Engineer: The target is a YkuS family protein from Sporomusaceae, possibly one domain of a longer chain. Its sequence is: MQGLIAIEKNLSRLADLLETEGYDVVSLDNTNIESVDAIVVSGADNNLMNMQDILVHVPIINASGKSTEEILEELERL
The binder is a nanobody, numbered sequentially along the chain. The starting design is: QVQLQESGGGLVQAGGSLRLSCAASGSIIGTYTAGWYRQAPGKQREFVAISYADFNYPAGSVKGRFTISRDNAKNTVYLQMNSLEPEDTAVYYCNVGRNKKDYWGQGTQVTVSA

Structure prediction before any mutation:
């Protein structure tokens, strides 16, 4: 399993799970977000949700309303 | 508690420039997202630009004409608007997001005459 995932700071438990699954995880505010393989956001920040219209080559996964297993499945399909 | 104040709006002729400011006050410490939005009468609010840490991008519809920036020492976010067109006429709002909350300013009117 390979992948560099940028994750919103308030999702620390999900970040820990993703590291257990073999992903490299960095904080969204402390990385070059154009160079990561995916971005995971909480869905609570309206500004971050608009990045889909800007970052054409970086998938953005909205964690709101999803189980951790659903998020993992989305990441695996990338 | 965060309070936002937009300024810099006004009347400008097509082809002109304006710089909007969004000053954040209150207990804003640490990293926050900021965005500019606009709403013309009878239209949905439209995303214009985002700033987060060193990540600063305009929306596609204004790319090349608008630039977002910030001054963290002053807790202020800017929107530089160049080559303005009458279609840019709207109330411009800033939004700041932090800790699962977002805050809106009251808006500043930008009017671009032909």
């Amino acid at each position: 399993m390979q992948g560099l995932i940028a994750i919103e700071k308030n999702l620390s438990r999900l970040a820990d799970l993703l590291e257990t699954e073999g992903y490299d995880v960095v904080s969204l505010d402390n990385t070059n977000i154009e160079s990561v393989d995916a971005i995971v956001v909480s869905g609570a920040d309206n500004n971050l949700m608009n990045m889909q219209d800007i970052l054409v080559h970086v998938p953005i996964i909205n964690a709101s309303g999803k189980s951790t297993e659903e998020i993992l499945e989305e990441l695996e399909r990338l | 508690q965060v309070q936002l104040q937009e300024s810099g709006g006004g009347l400008v002729q097509a082809g002109g420039s304006l710089r909007l400011s969004c000053a954040a006050s209150g207990s804003i410490i640490g990293t926050y997202t900021a965005g500019w939005y606009r709403q013309a009468p009878g239209k949905q609010r439209e995303f214009v630009a985002i700033s987060y840490a060193d990540f600063n991008y305009p929306a596609g519809s204004v790319k090349g004409r608008f630039t977002i920036s910030r001054d963290n020492a002053k807790n202020t976010v800017y929107l530089q608007m160049n080559s303005l067109e009458p279609e840019d006429t709207a109330v411009y709002y800033c939004n700041v997001g932090r800790n699962k909350k977002d805050y809106w300013g009251q808006g500043t009117q930008v009017t671009v005459s032909a």
What does the site look like?

Analyst: It is mixed. The target's helices offer greasy side chains (I33, L48, M51, I54), polar N46, N47 and N50, and acidic E34 and D53. Its loops add L28, D29, N30 to N32, A44 and D45. All the structures and binding outcomes we discuss are calculated by models; none has been measured.

In the starting design, CDR1 residue T33 hydrogen-bonds to D45 and N47. In CDR2, I50 packs against N47 and L48, Y52 against L28, D29 and L48, and Y57 hydrogen-bonds to E34. In CDR3, N95 hydrogen-bonds to N47 through both backbone and side chain.

Engineer: Take the mutant with A34→V in CDR1, P58→R in CDR2 and N95→R in CDR3. Characterise its effect on binding.

Analyst: Binding is predicted to suffer badly, so the starting design stays the best so far. A34 only grazes N47 and P58 only grazes I54, while N95 holds N47 directly. The model finds no dependable pose for the mutant, so there are no new contacts to compare. One plausible factor is that arginine is much larger than the asparagine it replaces at 95. The three mutations can't be separated.

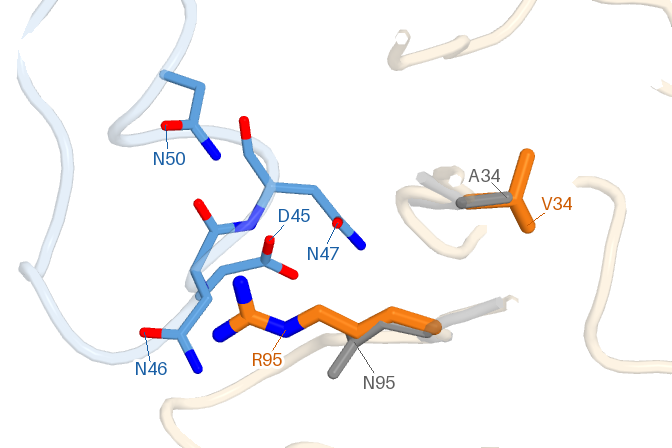
Close-up of N95→R and A34→V laid onto the earlier design's pose, with the old side chains gray, the new ones orange and target residues D45, N46, N47 and N50 blue. Each close-up shows one of several predicted models, with close polar atoms joined by dashes; only those that persist from model to model count as bonds in the text.

Engineer: Next, Y52→D in CDR2, with N95→L and G97→H in CDR3. True or false: this mutant would outperform the best design so far.

Analyst: False; it is expected to underperform by a wide margin, and the best design is unchanged. Y52 packs on L28, D29 and L48, N95 bonds to N47, and G97 brushes D45 and N47. Again no trustworthy pose emerges. Aspartate probably suits position 52 poorly, since it puts a negative charge beside the target's own D29 and two greasy leucines. The other two mutations may share the blame.

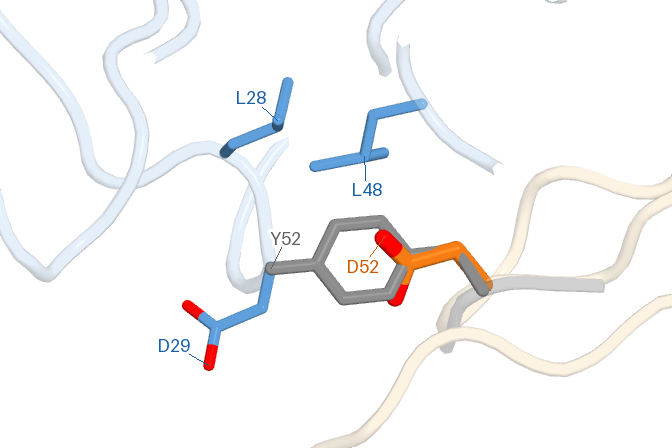
Close-up of Y52→D laid onto the earlier design's pose, near target residues L28, D29 and L48.

Engineer: Now I50→L in CDR2, with V96→L and K100→Y in CDR3. How would its affinity compare?

Analyst: Higher predicted affinity, and this mutant becomes the best design so far. I50 touched N47 and L48; L50 touches those plus M51 and I54. L96 grazes N47 just as V96 did. K100 packed on N10 and A44, whereas Y100 keeps only A44 but adds a backbone-to-backbone hydrogen bond with it. The wider greasy contact of L50 is a likely contributor, though the three mutations arrived together.

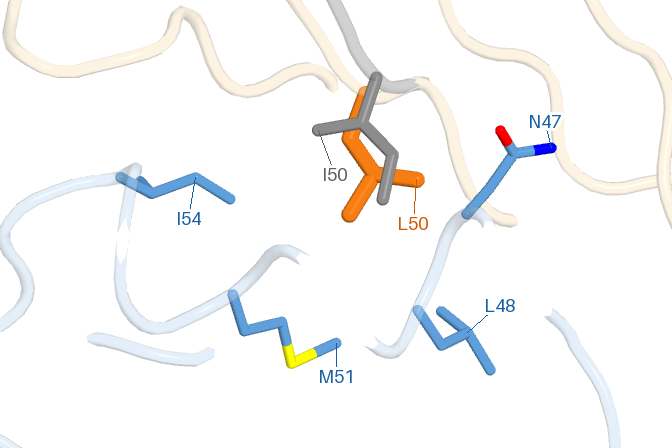
Close-up of I50→L beside target residues N47, L48, M51 and I54.

Engineer: On that design, T33→Y in CDR1, with Y52→F and Y57→L in CDR2. Characterise the effect.

Analyst: Binding is predicted to suffer severely, so the mutant is dropped. Before the change, T33 bonds to D45 and N47 and packs on L48, Y52 covers L28, D29 and L48, and Y57 hydrogen-bonds to the backbone of I33. Afterwards the model offers no reliable pose. Tyrosine may simply be too bulky for the place threonine fills at 33, but the mutant doesn't isolate that.

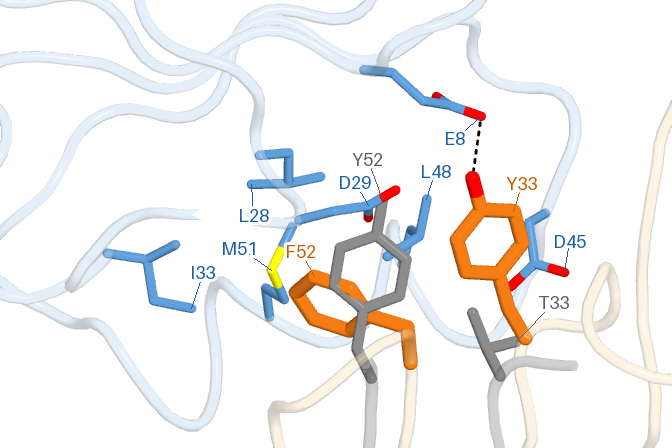
Close-up of T33→Y and Y52→F, with target residues E8, L28, D29, I33, D45, L48 and M51.

Engineer: What about F55→N and Y57→F in CDR2, plus Y100→F in CDR3? True or false: it would outperform the best design so far.

Analyst: False; it is predicted to do worse, and it isn't carried forward. F55 packed across N30, T31 and N32. N55 instead bonds to the backbone of T31 and packs on I33. F57 still packs on I33, E34 and I54 but has lost the hydrogen bond to I33's backbone, as it must without a hydroxyl. F100 stays against A44 without the backbone bond. Losing polar contact at 57 may matter, but the mutations came as a set.

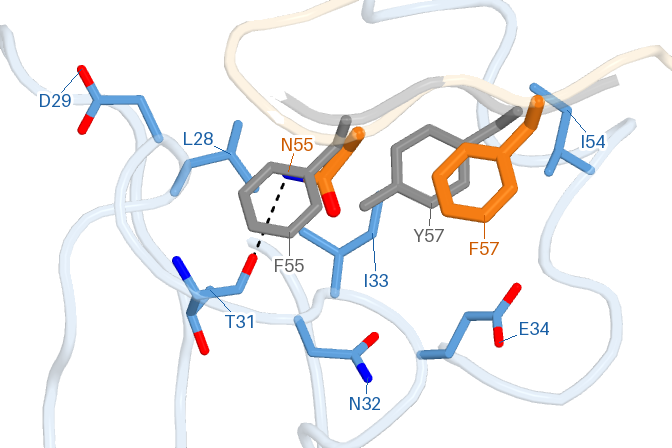
Close-up of Y57→F and F55→N near target residues L28, D29, T31, N32, I33, E34 and I54.

Engineer: Then a mutant with Y52→I in CDR2 and K101→Q in CDR3. How would its affinity compare?

Analyst: Higher, by prediction, and it becomes the best design so far. I52 packs on the same three residues as Y52: L28, D29 and L48. K101 only grazed A44, and Q101 has no steady contact. Elsewhere, Y57 gains a hydrogen bond to the backbone of T31, F55 reaches D29, and framework K63 forms a salt bridge with E34. A compact greasy side chain probably suits the two leucines, though K101→Q came along too.

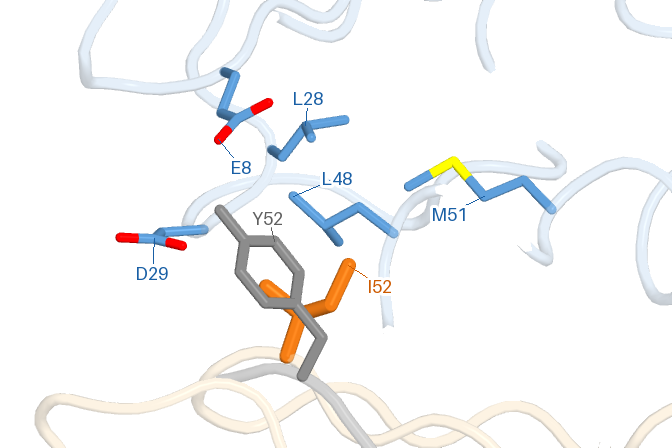
Close-up of Y52→I with target residues E8, L28, D29, L48 and M51.

Engineer: On the new best, L50→I and Y57→H in CDR2, with N95→D in CDR3. Characterise the effect.

Analyst: Binding is expected to suffer greatly, and the best design stands. L50 touched N47, L48, M51 and I54; I50 keeps only N47. Y57 bonded to the backbones of T31 and I33 and packed on N32, I33 and I54; H57 keeps only I54. D95 retains its backbone bond to N47 but loses the side-chain one. The loss of contact at all three positions fits the result, without ranking them.

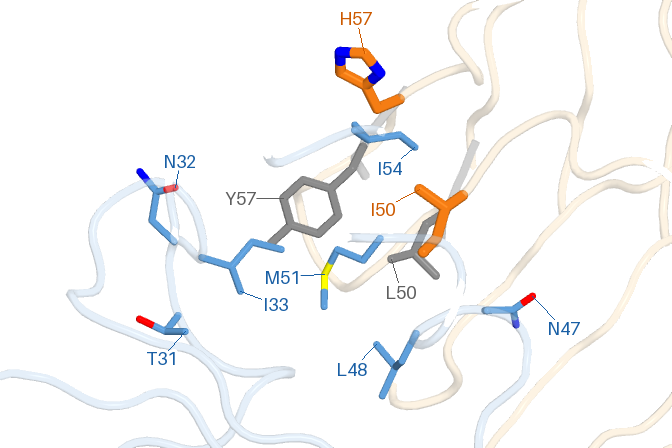
Close-up of L50→I and Y57→H, with target residues T31, N32, I33, N47, L48, M51 and I54.

Engineer: Three CDR2 mutations now: I52→Y, F55→L and N56→K. True or false: this mutant would outperform the best design so far.

Analyst: False; a large drop is predicted, so nothing is carried forward. Y52 keeps D29 and L48 but loses L28. F55 packed on D29, N30, T31 and N32, while L55 only brushes L28 and T31. Position 56 has no steady contact either way. Y57, though unmutated, loses both its backbone bonds. Leucine lacks the flat aromatic ring of phenylalanine, which may explain the lost coverage at 55.

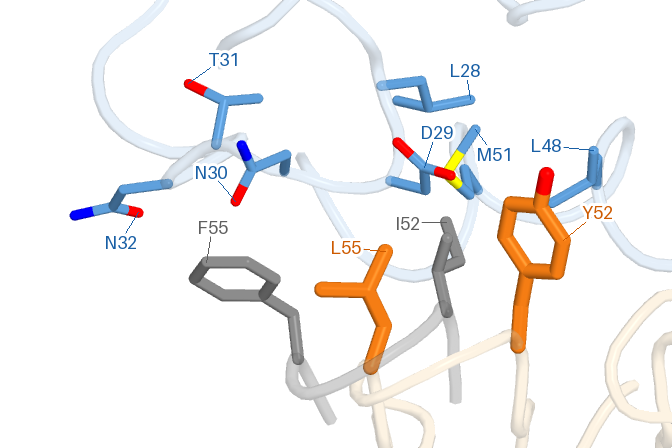
Close-up of I52→Y and F55→L among target residues L28, D29, N30, T31, N32, L48 and M51.

Engineer: And T31→N in CDR1 with L50→I and I52→Y in CDR2? How would its affinity compare?

Analyst: Far lower, according to the model, and the best design doesn't change. Neither T31 nor N31 has a steady contact. I50 holds N47 and L48 but gives up M51 and I54. Y52 touches the same residues as I52. F55 shifts away from D29 and N30 towards I33 and M51. The reduced greasy contact at 50 may contribute, but this mutant alone can't separate its three mutations.

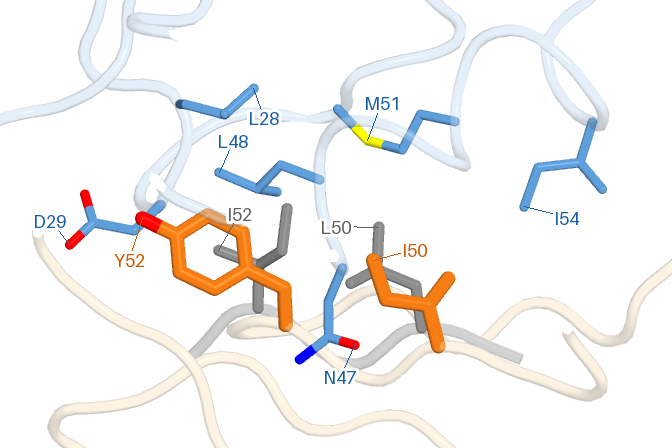
Close-up of L50→I and I52→Y with target residues L28, D29, N47, L48, M51 and I54.

Engineer: Next, F55→Y in CDR2, with N95→Q and G97→A in CDR3. Characterise the effect.

Analyst: Binding is predicted to suffer heavily, and the mutant is set aside. Y55 packs on the same four residues as F55: D29, N30, T31 and N32. Q95 keeps a side-chain bond to N47 but loses the backbone one. A97 brushes N46 as well as D45 and N47. Elsewhere, F47 loses D53 and L50 loses L48. These contact changes look too modest to explain so large a drop.

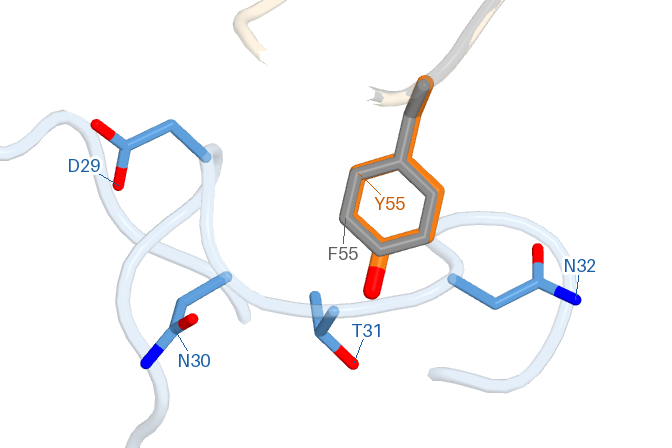
Close-up of F55→Y against target residues D29, N30, T31 and N32.

Engineer: Now Y57→A in CDR2 and Y100→K in CDR3. True or false: it would outperform the best design so far.

Analyst: False; it is expected to fall far short, leaving the best design in place. Y57 had two hydrogen bonds to target backbone and packed on N32, I33 and I54. A57 keeps only I54. K100 still packs on A44 but loses the backbone bond. Alanine's small side chain can't replace tyrosine's reach or its hydrogen bonds, which probably hurts, though K100 may also play a part.

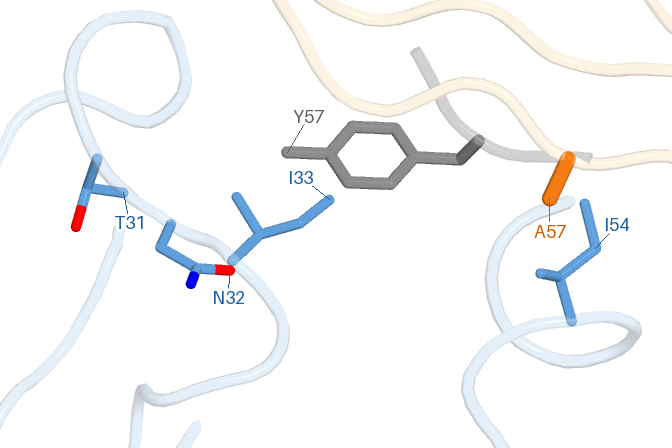
Close-up of Y57→A with target residues T31, N32, I33 and I54.

Engineer: Consider A53→M and Y57→S, both in CDR2. How would the affinity compare?

Analyst: Much lower, by prediction, so the mutant isn't kept. M53 packs on D29, as A53 did. S57 keeps I54 but loses the bonds to T31 and I33. T31 gains a hydrogen bond to D29, yet I52 and F55 both lose their contact with that residue. Serine is polar but much smaller than tyrosine, a likely handicap at 57. M53's share is unknown.

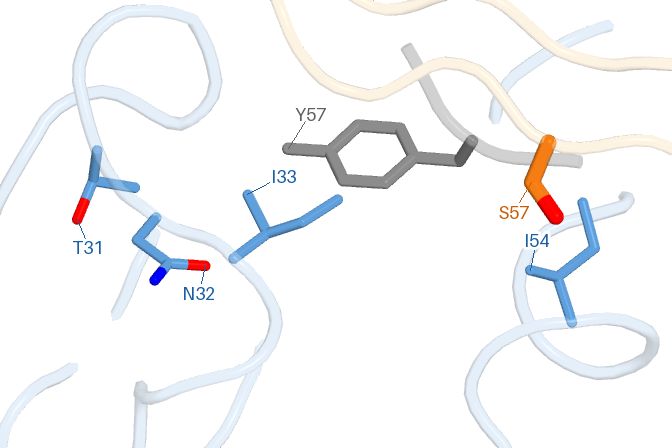
Close-up of Y57→S with target residues T31, N32, I33 and I54.

Engineer: What if L50→I and I52→Y are made without T31→N? Characterise the effect.

Analyst: Binding is still predicted to suffer badly, and the best design holds. I50 again loses M51 and I54, while Y52 again touches L28, D29 and L48. F55 moves off D29 and N30 as before. So these two CDR2 mutations are enough for a large loss without any change at 31. Which of them matters more remains open.

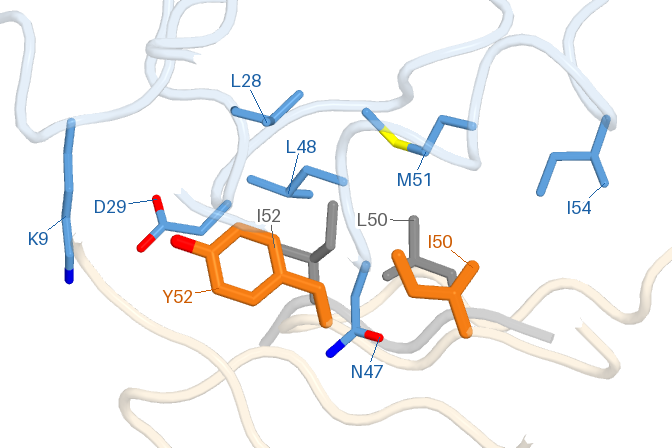
Close-up of L50→I and I52→Y with target residues K9, L28, D29, N47, L48, M51 and I54.

Engineer: Another CDR2 set: I52→Y, A53→R and P58→Y. True or false: it would outperform the best design so far.

Analyst: False; it is predicted to be far weaker, and it goes no further. I52 packs on L28, D29 and L48, A53 on D29, and P58 grazes I54. The model gives no credible pose for the mutant, so the new contacts are unknown. R53 might be expected to attract acidic D29, but any such benefit doesn't rescue the set. Added bulk at all three positions is a possible problem.

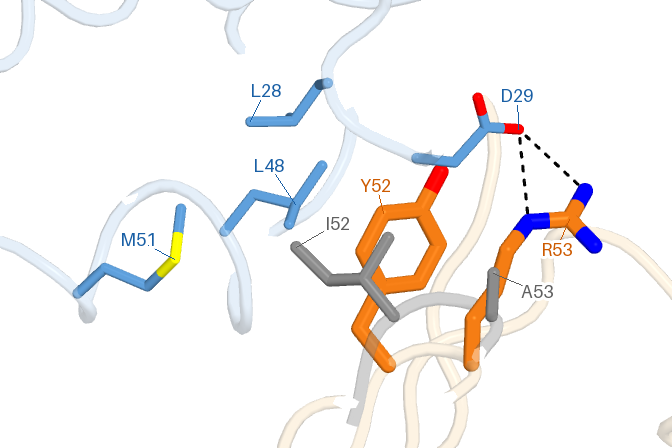
Close-up of I52→Y and A53→R with target residues L28, D29, L48 and M51.

Engineer: Then I28→S and T31→N in CDR1, with Y100→A in CDR3. How would its affinity compare?

Analyst: Higher predicted affinity, making this the best design so far. Positions 28 and 31 have no steady target contact before or after. Y100 packed on A44 and shared a backbone bond with it; A100 only grazes it. In exchange, N99 gains a backbone-to-backbone bond with D45, and N95 packs on N47 while losing its backbone bond there. The smaller side chain at 100 may let CDR3 settle differently, but the contacts don't show which mutation helps.

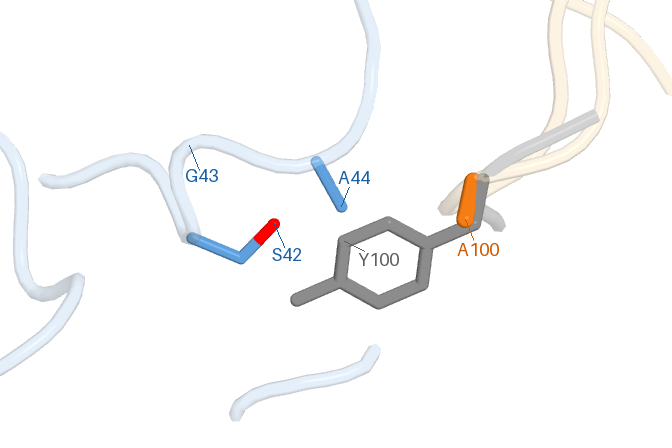
Close-up of Y100→A with target residues S42, G43 and A44.

Engineer: On that design, G35→S in CDR1, Y57→Q in CDR2 and L96→I in CDR3. Characterise the effect.

Analyst: Binding is predicted to suffer greatly, so the best design is unchanged. S35 gains hydrogen bonds to N47 and N50, but Y37 loses its bond to N47. Q57 keeps I54 and loses both backbone bonds and its packing on N32 and I33. I96 grazes N47, as L96 did. Glutamine is polar but has no aromatic ring, which may be why it covers less at 57.

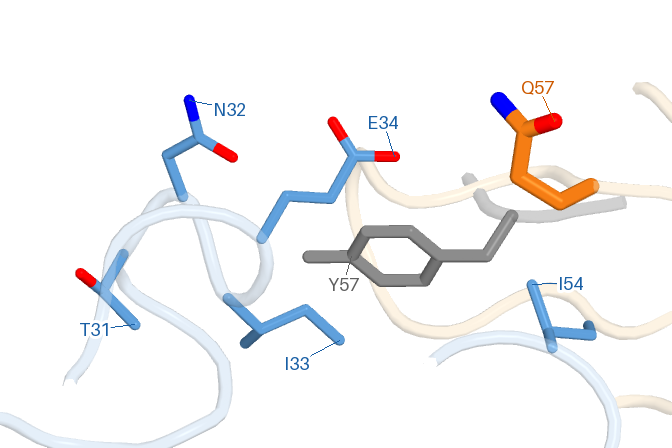
Close-up of Y57→Q with target residues T31, N32, I33, E34 and I54.

Engineer: Which design is the overall best?

Analyst: The one carrying I28→S, T31→N, I50→L, Y52→I, V96→L, K100→A and K101→Q relative to the start. It is predicted to bind far better than the starting design, with a confidently modelled interface. Its sequence is: QVQLQESGGGLVQAGGSLRLSCAASGSSIGNYTAGWYRQAPGKQREFVALSIADFNYPAGSVKGRFTISRDNAKNTVYLQMNSLEPEDTAVYYCNLGRNAQDYWGQGTQVTVSA

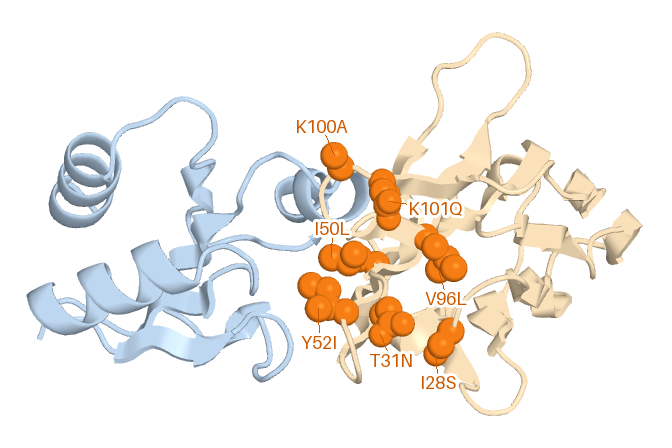
The whole final complex, with the target pale blue, the binder pale orange and the side chains that differ from the start shown as orange spheres.

Engineer: So what does this target want from a binder?

Analyst: The predictions favor a greasy CDR2 centre. Leucine at 50 reaches N47, L48, M51 and I54, and isoleucine at 52 covers L28, D29 and L48. Each arrived in an improving mutant, and reverting both together was costly. Aspartate and phenylalanine at 52 also appeared only in losing sets.

Around that centre, they favor aromatic side chains: phenylalanine at 55, lying over D29 to N32, and tyrosine at 57, which combines packing with hydrogen bonds to the backbones of T31 and I33. Phenylalanine, leucine, histidine, alanine, serine and glutamine at 57 all came in losing mutants, though never alone.

For the polar patch, they favor keeping small threonine at 33, facing D45 and N47, and asparagine at 95, facing N47. Arginine, leucine, aspartate and glutamine at 95 all featured in losses, again alongside other mutations. K63 is worth keeping for its salt bridge with E34.

Position 100 looks more adjustable: tyrosine and then alanine came with gains, while phenylalanine and a return to lysine came with losses. Positions 28, 31 and 101 make no steady contact in the final design and accepted changes within improving sets.

What to avoid, with less certainty, is extra bulk at 33, 53 or 58, negative charge at 52, and trading Y57 for anything that gives up its packing or its hydrogen bonds.